The surface this binder covers belongs to a bacterial dihydrofolate reductase, an enzyme that helps cells make the folate cofactors needed for DNA synthesis. It is a mixed patch: greasy side chains from helices and loops, ringed by lysines, an arginine and several polar groups. The binder is a minibinder of 86 residues that lays two helices and a trailing loop across it. Everything here is computed: the structures are models, and each verdict on binding is a model's estimate rather than a measurement.

Target, dihydrofolate reductase: MSFSIIVATSKNGVIGVDNQLPWHLPQDLNYFKKQTTGKTVIMGRKTFESIGKPLPNRHNIILTRDQNYKPEGVTVFTDIHKLIASLSNNEEHMVMGGGEIYKLFLPFVDKIYQTLIDVELEGDTRFFVPENFKPVDEEIHKDGKINNSEGVQYSFNTLIRM

Starting binder: HKELIRAMEDAVKNVKDADEKIKILDDRIDELIDEAKNGERSPQTVFNMLDVVLSFALKQGVNTLSMSFRMVLFMSEFDVDYDPNQ

The two are predicted to dock like this:
Amino acid sequence: MSFSIIVATSKNGVIGVDNQLPWHLPQDLNYFKKQTTGKTVIMGRKTFESIGKPLPNRHNIILTRDQNYKPEGVTVFTDIHKLIASLSNNEEHMVMGGGEIYKLFLPFVDKIYQTLIDVELEGDTRFFVPENFKPVDEEIHKDGKINNSEGVQYSFNTLIRM
Amino acid sequence: HKELIRAMEDAVKNVKDADEKIKILDDRIDELIDEAKNGERSPQTVFNMLDVVLSFALKQGVNTLSMSFRMVLFMSEFDVDYDPNQ
């Protein structure tokens, strides 16, 4: 399979609070751009509406239940299996959330790019790496500025399904 | 970027509604992006100013998800990245 998840989480798995990011970490924006440019990006409707238009230099796919949802510049599916069948096994396809989309795609994903932020936060949406994914790369940084704290550790982790 | 921070503080100091704060900050983001598009200011300088706006927005407790994606859009359109040494 050629599906990967890209996700940023706190130490305790928080990815969002009331459909909002609980941090601003521009180093993660660099990483997101680097890992997704030139690839397919797959997202839910809420995530796309937060962006407002297609991400440039990427094939934008939306998975939604709304059969009438047809924004310009994107491909829309209402069936996850049709979406998967439409994509090449020879290319990497990036699942970028939100939480429902991560849950739906996780059975088909063989790689996770996790930005792990060394803070504990309260939140209503969480993502945890399953036990059968093992780390194969870790890039540690200590220059995060999060919640008025400086020197916050974060890492770019790559995990593969075993 | 002291002047940018002071201007944003002044613009929102009497604003209680979160949606109104978001609109004010979005307008500032639009102005900054336009300066890059028109060649009035370098894309890297505009990116650094957008970083300040988002940090301010987060401290105001308003929804920053859309603004973060607007930064990614800007970074992709102008091919700029965050540089922690700047």

In the starting model, the binder's helix 3 faced target residues Trp23 and His24. Helix 4 ran over a greasy strip that included target Leu29, Phe32, Ile51 and Leu55, and the loop after it met target Lys33 with acidic residues and target Pro26 with a tyrosine. Each variant below was compared with the best design so far, the template.

The first variant combined Leu65Val and Ser66Ala, at the start of binder helix 4. Leu65 had rested on target Leu21 and Ser50, while Ser66 hydrogen-bonded to the backbone of Ser50. The pair is predicted to be tolerated, with no real change, so the template stayed as it was. Val65 settled against target Asn19, Gln20 and Leu21, and Ala66 only grazed Ser50. Valine is still greasy, which may be why the swap cost little.

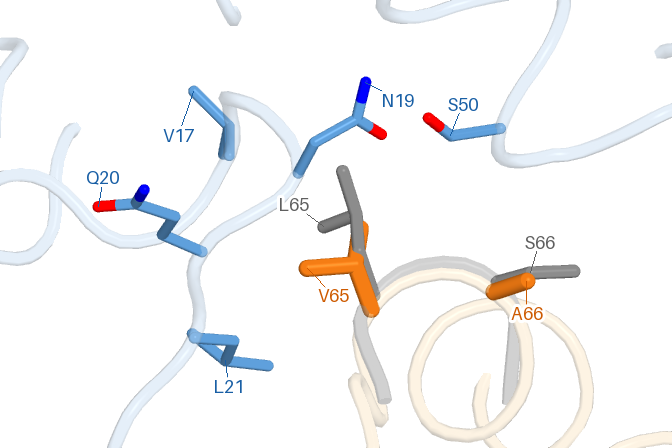
Leu65Val and Ser66Ala beside target residues Val17, Asn19, Gln20, Leu21 and Ser50, with old side chains in gray, new ones in orange and the target in blue. In every panel, a dashed line is a polar contact in that particular model; a bond that most other predictions lack is treated as absent in the text.

Next came Phe69Val, in the middle of binder helix 4. The phenylalanine had reached four target residues: Thr47, Ser50, Ile51 and Met96. The substitution is predicted to weaken binding, and the template was kept. Val69 held on to Ser50 and Ile51 but lost Thr47 and Met96, and nearby Ser66 and Met71 each dropped a contact. The likely reason is size: valine is too small to cover the area the ring had covered.

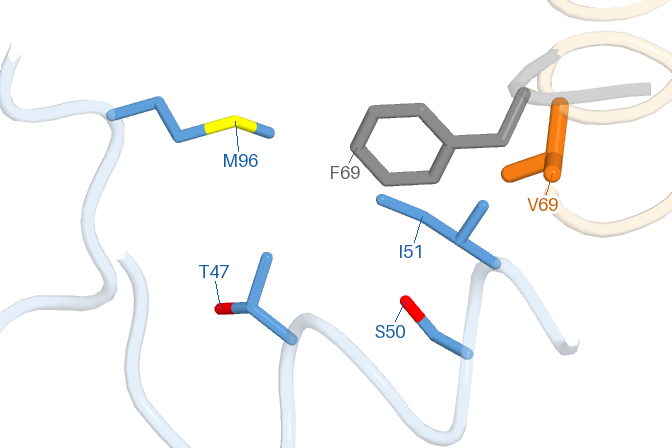
Phe69Val beside target residues Thr47, Ser50, Ile51 and Met96.

Another variant paired Leu58Ala, on binder helix 3, with Pro84Arg, near the binder's C-terminus. Leu58 had nestled against target Trp23 and His24, whereas Pro84 made only slight contact with target Asp143. Together they left predicted binding about level, and the template did not change. Ala58 kept Trp23 alone, while Arg84 formed a salt bridge with Asp143 and hydrogen bonds to target His141 and Tyr154. The new polar contacts may have offset the lost greasy one, but the pair cannot show that.

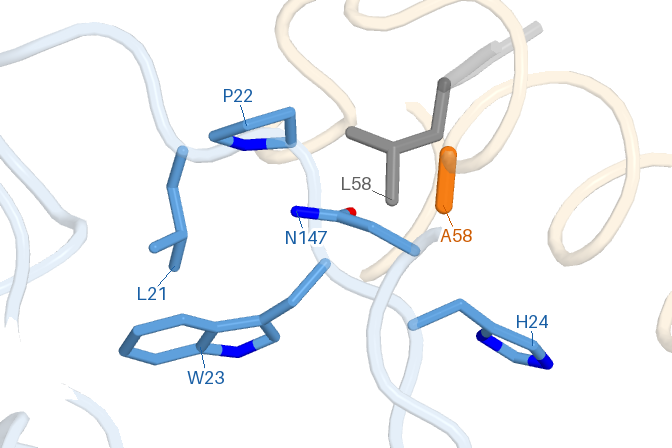
Leu58Ala beside target residues Leu21, Pro22, Trp23, His24 and Asn147.

Then Leu65Ile was joined with Met75Asp, both on helix 4. Leu65 had touched target Leu21 and Ser50. Met75 had lain over target Leu29, Asn30 and Lys33, and its backbone hydrogen-bonded to Lys33. This variant is a far poorer predicted binder, and the template was retained. The model could not place the binder reliably, so there are no new contacts to interpret. An acidic group facing Leu29 is a plausible culprit, though the pair does not isolate it.

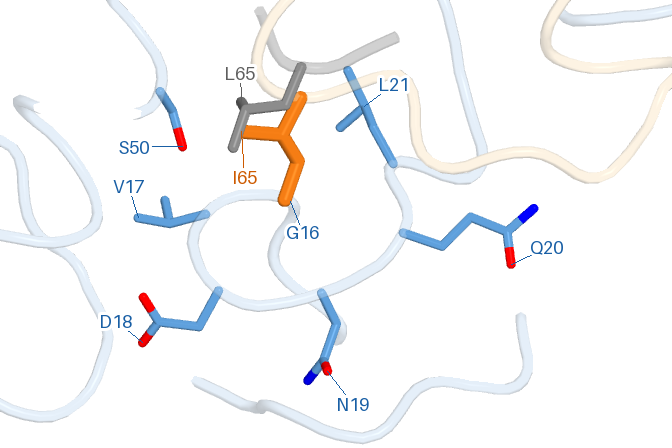
Leu65Ile beside target residues Gly16, Val17, Asp18, Asn19, Gln20, Leu21 and Ser50.

The following variant carried Asp26Gln, on binder helix 2, and Ser66Lys, on helix 4. Asp26 had no steady contact with the target; Ser66 hydrogen-bonded to the backbone of target Ser50. The pair is predicted to be advantageous, and it became the new template. Lys66 gave up that hydrogen bond and lay against Ser50 instead, while Gln26 still had no steady contact. Elsewhere, Tyr82 gained a hydrogen bond to target Gln27 and contact with Asn30, and Met75 lost its contact with the Lys33 side chain. Lysine's longer chain may offer more surface, but the two substitutions cannot be credited separately.

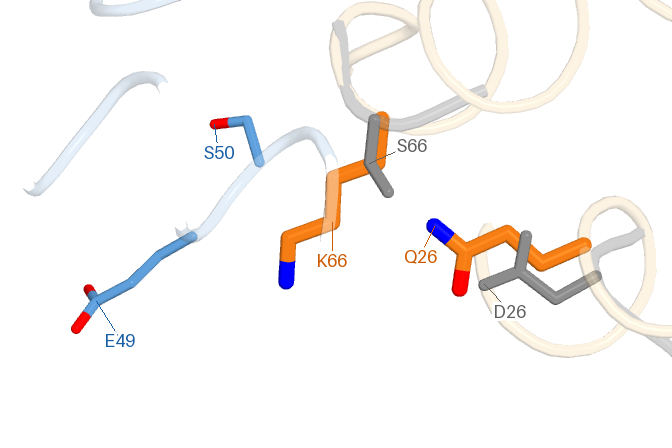
Ser66Lys and Asp26Gln, with target residues Glu49 and Ser50.

With both of those substitutions in place, Ser76Asp was tried near the end of binder helix 4. Ser76 had sat against target Pro56 and hydrogen-bonded to target Arg58. The substitution is predicted to be severely damaging, so the template stood. Asp76 kept Pro56 and even formed a salt bridge with Arg58. However, Glu77 lost its salt bridge with target Lys53, and Tyr82 lost contacts with Gln27 and Asn30. These changes do not clearly account for so large a drop.

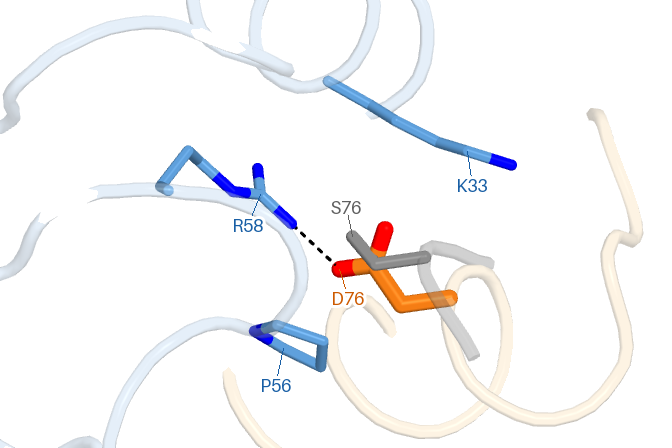
Ser76Asp beside target residues Lys33, Pro56 and Arg58.

The same serine, with the same partners, was then replaced by a longer acid: Ser76Glu. Here too came a large predicted loss, and the template was unchanged. Glu76 reached target Lys33 and Pro56 and bridged to Arg58, yet contacts dropped out around it: Val72 with Phe32, Leu73 with Leu55, and Glu77 with Lys53. The larger side chain may have disturbed its neighbors, but an extra salt bridge clearly did not guarantee a better prediction.

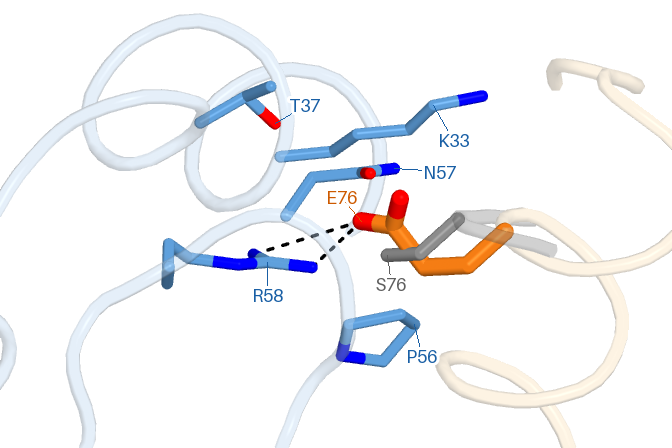
Ser76Glu beside target residues Lys33, Thr37, Pro56, Asn57 and Arg58.

Helix 3 was revisited with Leu54Ala and Lys59Glu. Leu54 had leaned on target His24, and Lys59 had only brushed target Asn148. The variant is predicted to be tolerated, neither gaining nor losing noticeably, and the template remained. Ala54 still met His24, and Glu59 made only passing contact with target Lys145 and Asn148. Asn63 and Thr64 gained hydrogen bonds to the target backbone at Leu21 and Trp23, while Leu65 and Tyr82 lost some contacts. Those shifts may have balanced out.

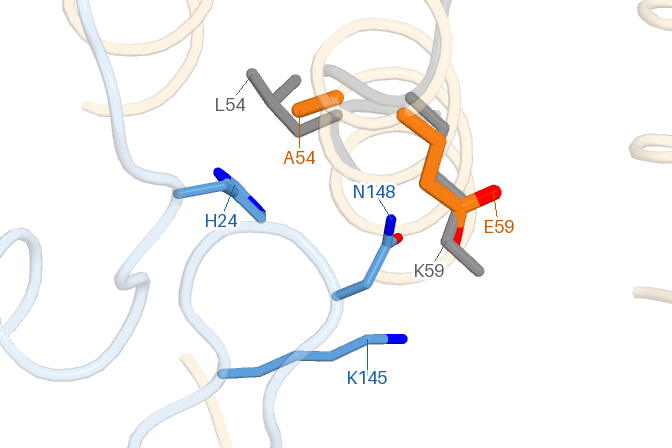
Leu54Ala and Lys59Glu beside target residues His24, Lys145 and Asn148.

Another pair joined Val62Lys, in the loop before helix 4, to Met71Asp, within that helix. Val62 had scarcely met target Gln20, but Met71 had lain against target His24 and Leu29. Predicted binding is far weaker, and the template was kept. Lys62 had no steady contact, and Asp71 only skimmed His24 and Leu29. Trading a greasy side chain for a charged one beside a leucine is the likelier cause, though the variant does not separate the two.

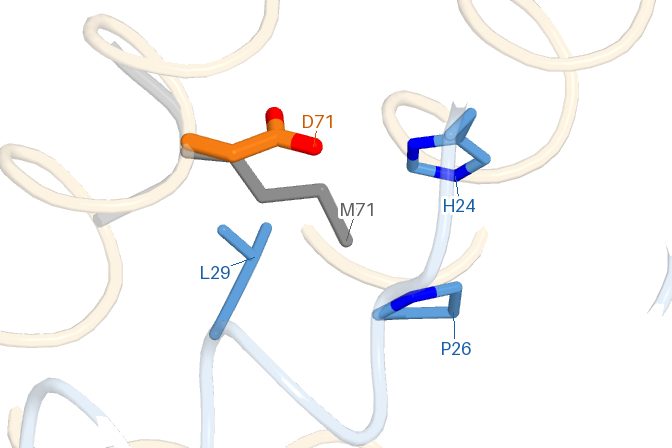
Met71Asp beside target residues His24, Pro26 and Leu29.

Tyr82Asp changed the binder's trailing loop. The tyrosine had covered target Pro26, Gln27 and Asn30, with a hydrogen bond to Gln27 and a backbone hydrogen bond to Asn30. This is predicted to be strongly damaging, and the template held. Asp82 still met the same three residues and hydrogen-bonded to Asn30, but the bond to Gln27 was gone, as was Met75's backbone hydrogen bond to Lys33. A likely reason is that aspartate has no aromatic ring to spread over the proline.

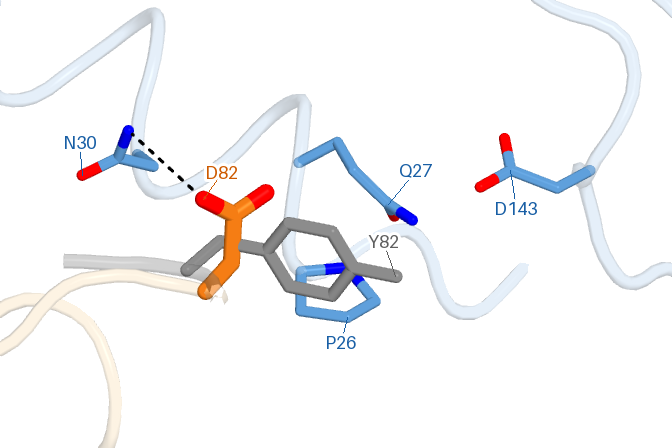
Tyr82Asp beside target residues Pro26, Gln27, Asn30 and Asp143.

At position 76, Ser76Trp put a large aromatic group where the small serine had touched Pro56 and hydrogen-bonded to Arg58. The result is a much poorer predicted binder, so the template was carried on. Trp76 spread over target Lys33, Pro56 and Arg58 but lost the hydrogen bond to Arg58. More contact did not mean stronger predicted binding; the side chain may simply be too bulky here.

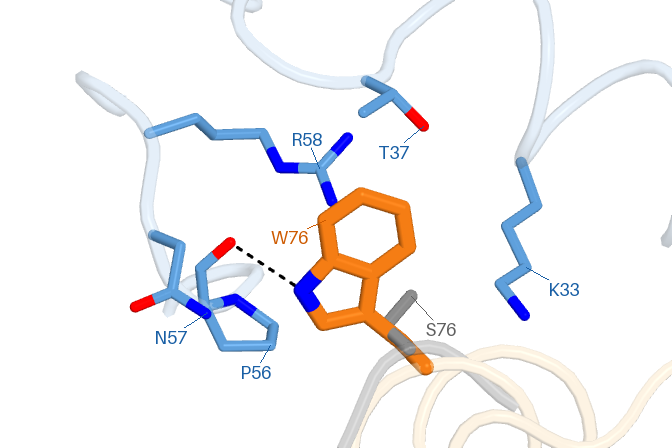
Ser76Trp beside target residues Lys33, Thr37, Pro56, Asn57 and Arg58.

The next variant held Asn63Gly, in the loop before helix 4, and Glu77Phe, at that helix's end. Asn63 had hydrogen-bonded to the backbone of target Asn19 and rested on Gln20, and Glu77 had formed a salt bridge with target Lys53. Predicted binding came out essentially even, leaving the template in place. Gly63 and Phe77 made only faint contacts, while Thr64 hydrogen-bonded to the backbone of Trp23 and Leu65 reached Gln20. These gains may have compensated, so neither original side chain looks indispensable in this setting.

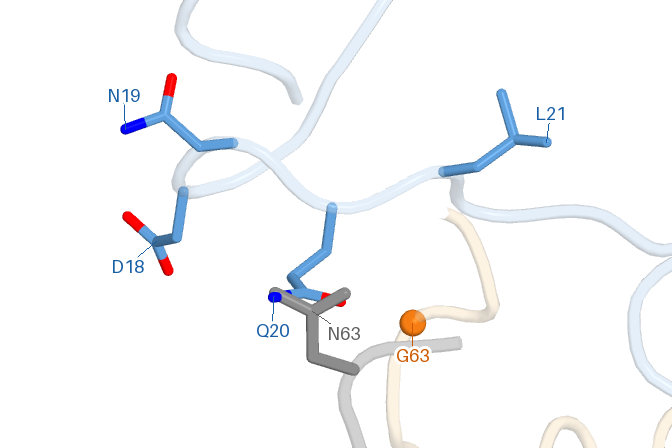
Asn63Gly beside target residues Asp18, Asn19, Gln20 and Leu21.

Position 69 came up again with Phe69Trp. In the current template, the phenylalanine touched target Ser50, Ile51 and Met96. The substitution is predicted to strengthen binding, and it joined Asp26Gln and Ser66Lys in a new template. Trp69 kept all three contacts and added Phe32 and Leu55. The larger aromatic surface probably suits this greasy area, in keeping with the loss seen with valine.

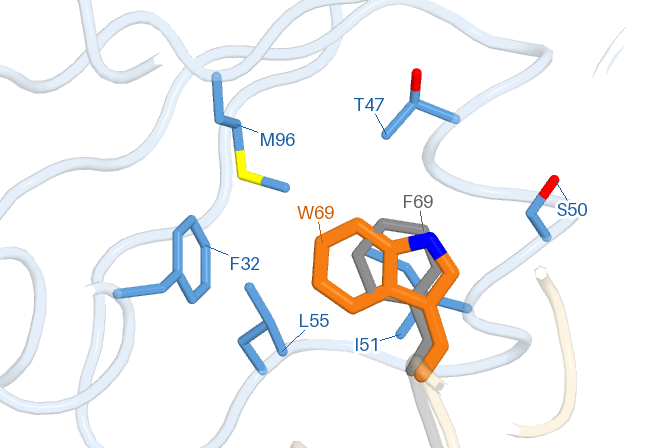
Phe69Trp beside target residues Phe32, Thr47, Ser50, Ile51, Leu55 and Met96.

On this template, Leu58Met on helix 3 was combined with Asp81Glu in the trailing loop. Leu58 had touched target Trp23 and His24, and Asp81 had formed salt bridges with target Lys33 and Lys34. The two are predicted to be tolerated, and the template did not move. Met58 kept both partners, but Glu81 merely skirted Asn30 and Lys33. Asp79 still paired with Lys33, which may have softened the loss.

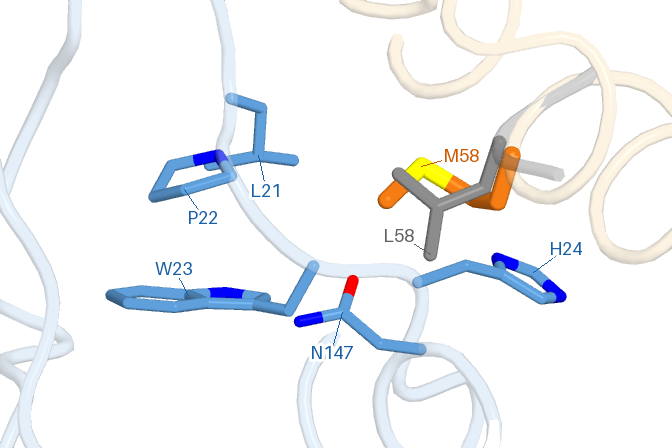
Leu58Met beside target residues Leu21, Pro22, Trp23, His24 and Asn147.

Two helix 4 leucines changed together in Leu65Glu and Leu73Ile. Leu65 had met target Leu21 and Ser50; Leu73 had sat against Ile51, Lys53 and Leu55. The outcome was no meaningful predicted change, and the template was kept. Glu65 retained both contacts and added a hydrogen bond to Ser50, while Ile73 shifted to Lys53 and Pro56. The retained contacts may explain why a charge was acceptable at position 65.

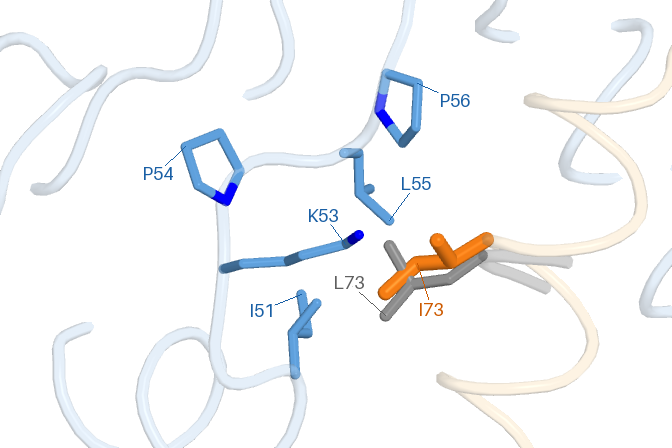
Leu73Ile, from the paired variant, beside target residues Ile51, Lys53, Pro54, Leu55 and Pro56.

Leu73Ile was then tested alone, replacing the same contacts with Ile51, Lys53 and Leu55. By itself it is also predicted to be tolerated, and the template stayed put. Ile73 again met Lys53 and Pro56, Trp69 gained a hydrogen bond to Ser50, and Ser76 gained a backbone hydrogen bond to target Asn57. Isoleucine is as greasy as leucine, which probably helps.

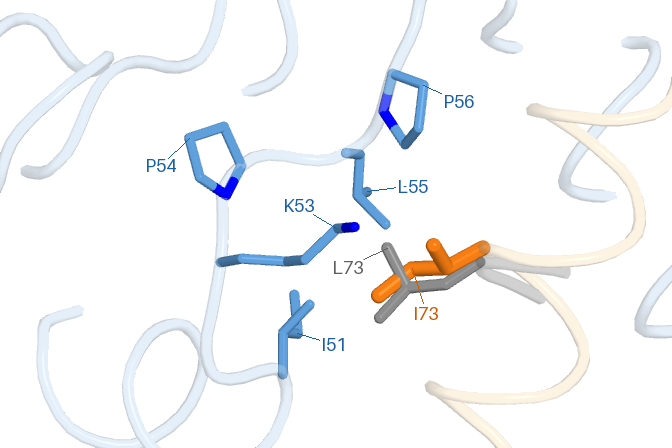
Leu73Ile, as a single substitution, beside target residues Ile51, Lys53, Pro54, Leu55 and Pro56.

Asn63Asp and Ser76Ala were introduced together. Asn63 had hydrogen-bonded to the backbone of Asn19 and touched Gln20; Ser76 had met Pro56 and hydrogen-bonded to Arg58. The pair gave a predicted loss, and the template was retained. Asp63 kept only Gln20, and Ala76 kept only Pro56. Two lost hydrogen bonds are a reasonable explanation, but which mattered more is unknown.

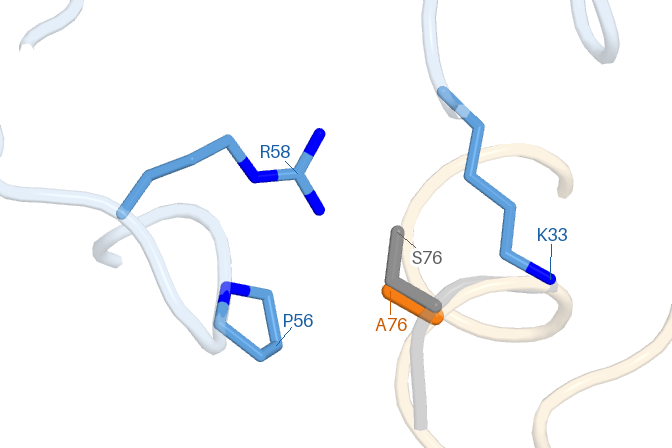
Ser76Ala beside target residues Lys33, Pro56 and Arg58.

Finally, Asp51Asn altered the binder's helix 3, where the aspartate had hydrogen-bonded to target His24. Predicted binding was practically unchanged, so the template remained the best design. Asn51 kept the hydrogen bond and also touched Pro26. A negative charge therefore does not seem essential here, since a neutral polar group served about equally well.

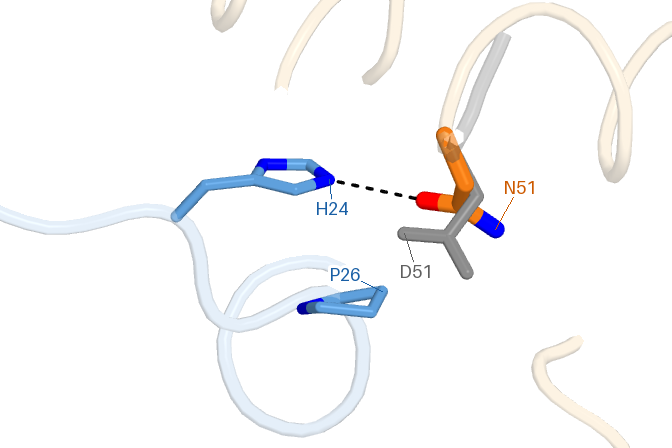
Asp51Asn beside target residues His24 and Pro26.

The best design overall thus carried Asp26Gln, Ser66Lys and Phe69Trp, and it is a far better predicted binder than the starting one.

Final binder: HKELIRAMEDAVKNVKDADEKIKILQDRIDELIDEAKNGERSPQTVFNMLDVVLSFALKQGVNTLKMSWRMVLFMSEFDVDYDPNQ

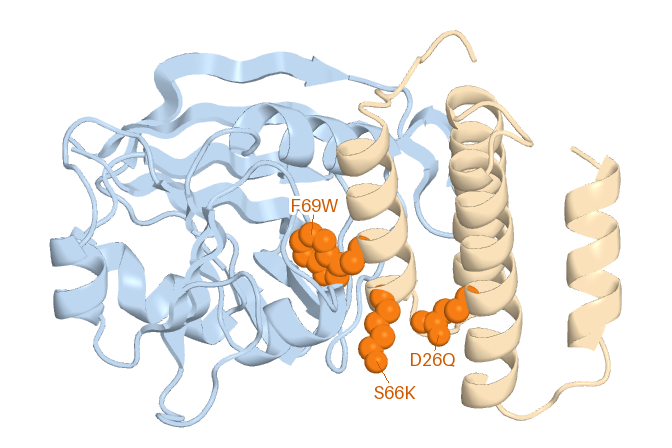
The whole final complex, with the target in pale blue, the binder in pale orange, and the side chains that differ from the start as orange spheres.

What does this target want from a binder? The predictions favor a broad aromatic side chain at position 69, over target Ser50, Ile51 and Met96: tryptophan did better than phenylalanine, and valine did worse. Position 82 favors tyrosine over aspartate against target Pro26, Gln27 and Asn30. Position 76, beside Pro56 and Arg58, favors a small, uncharged polar residue. Aspartate, glutamate and tryptophan all fared far worse there than serine; alanine appeared only in a losing pair, so its own effect is unsettled.

Greasy residues at 71 and 75, facing Leu29, look worth keeping, since aspartate at either came with a large predicted loss, though always beside a second substitution. Position 73 accepted isoleucine in place of leucine. Positions 51, 54, 58 and 65 look more forgiving, with the caution that 54 and 58 were changed only in pairs. Lysine at 66 came with a gain, but its share, apart from glutamine at 26, is unknown.

Above all, the predictions advise against putting acids against the greasy strip, and against judging a substitution by its new contacts alone. At position 76, added salt bridges and wider coverage both came with much weaker predicted binding.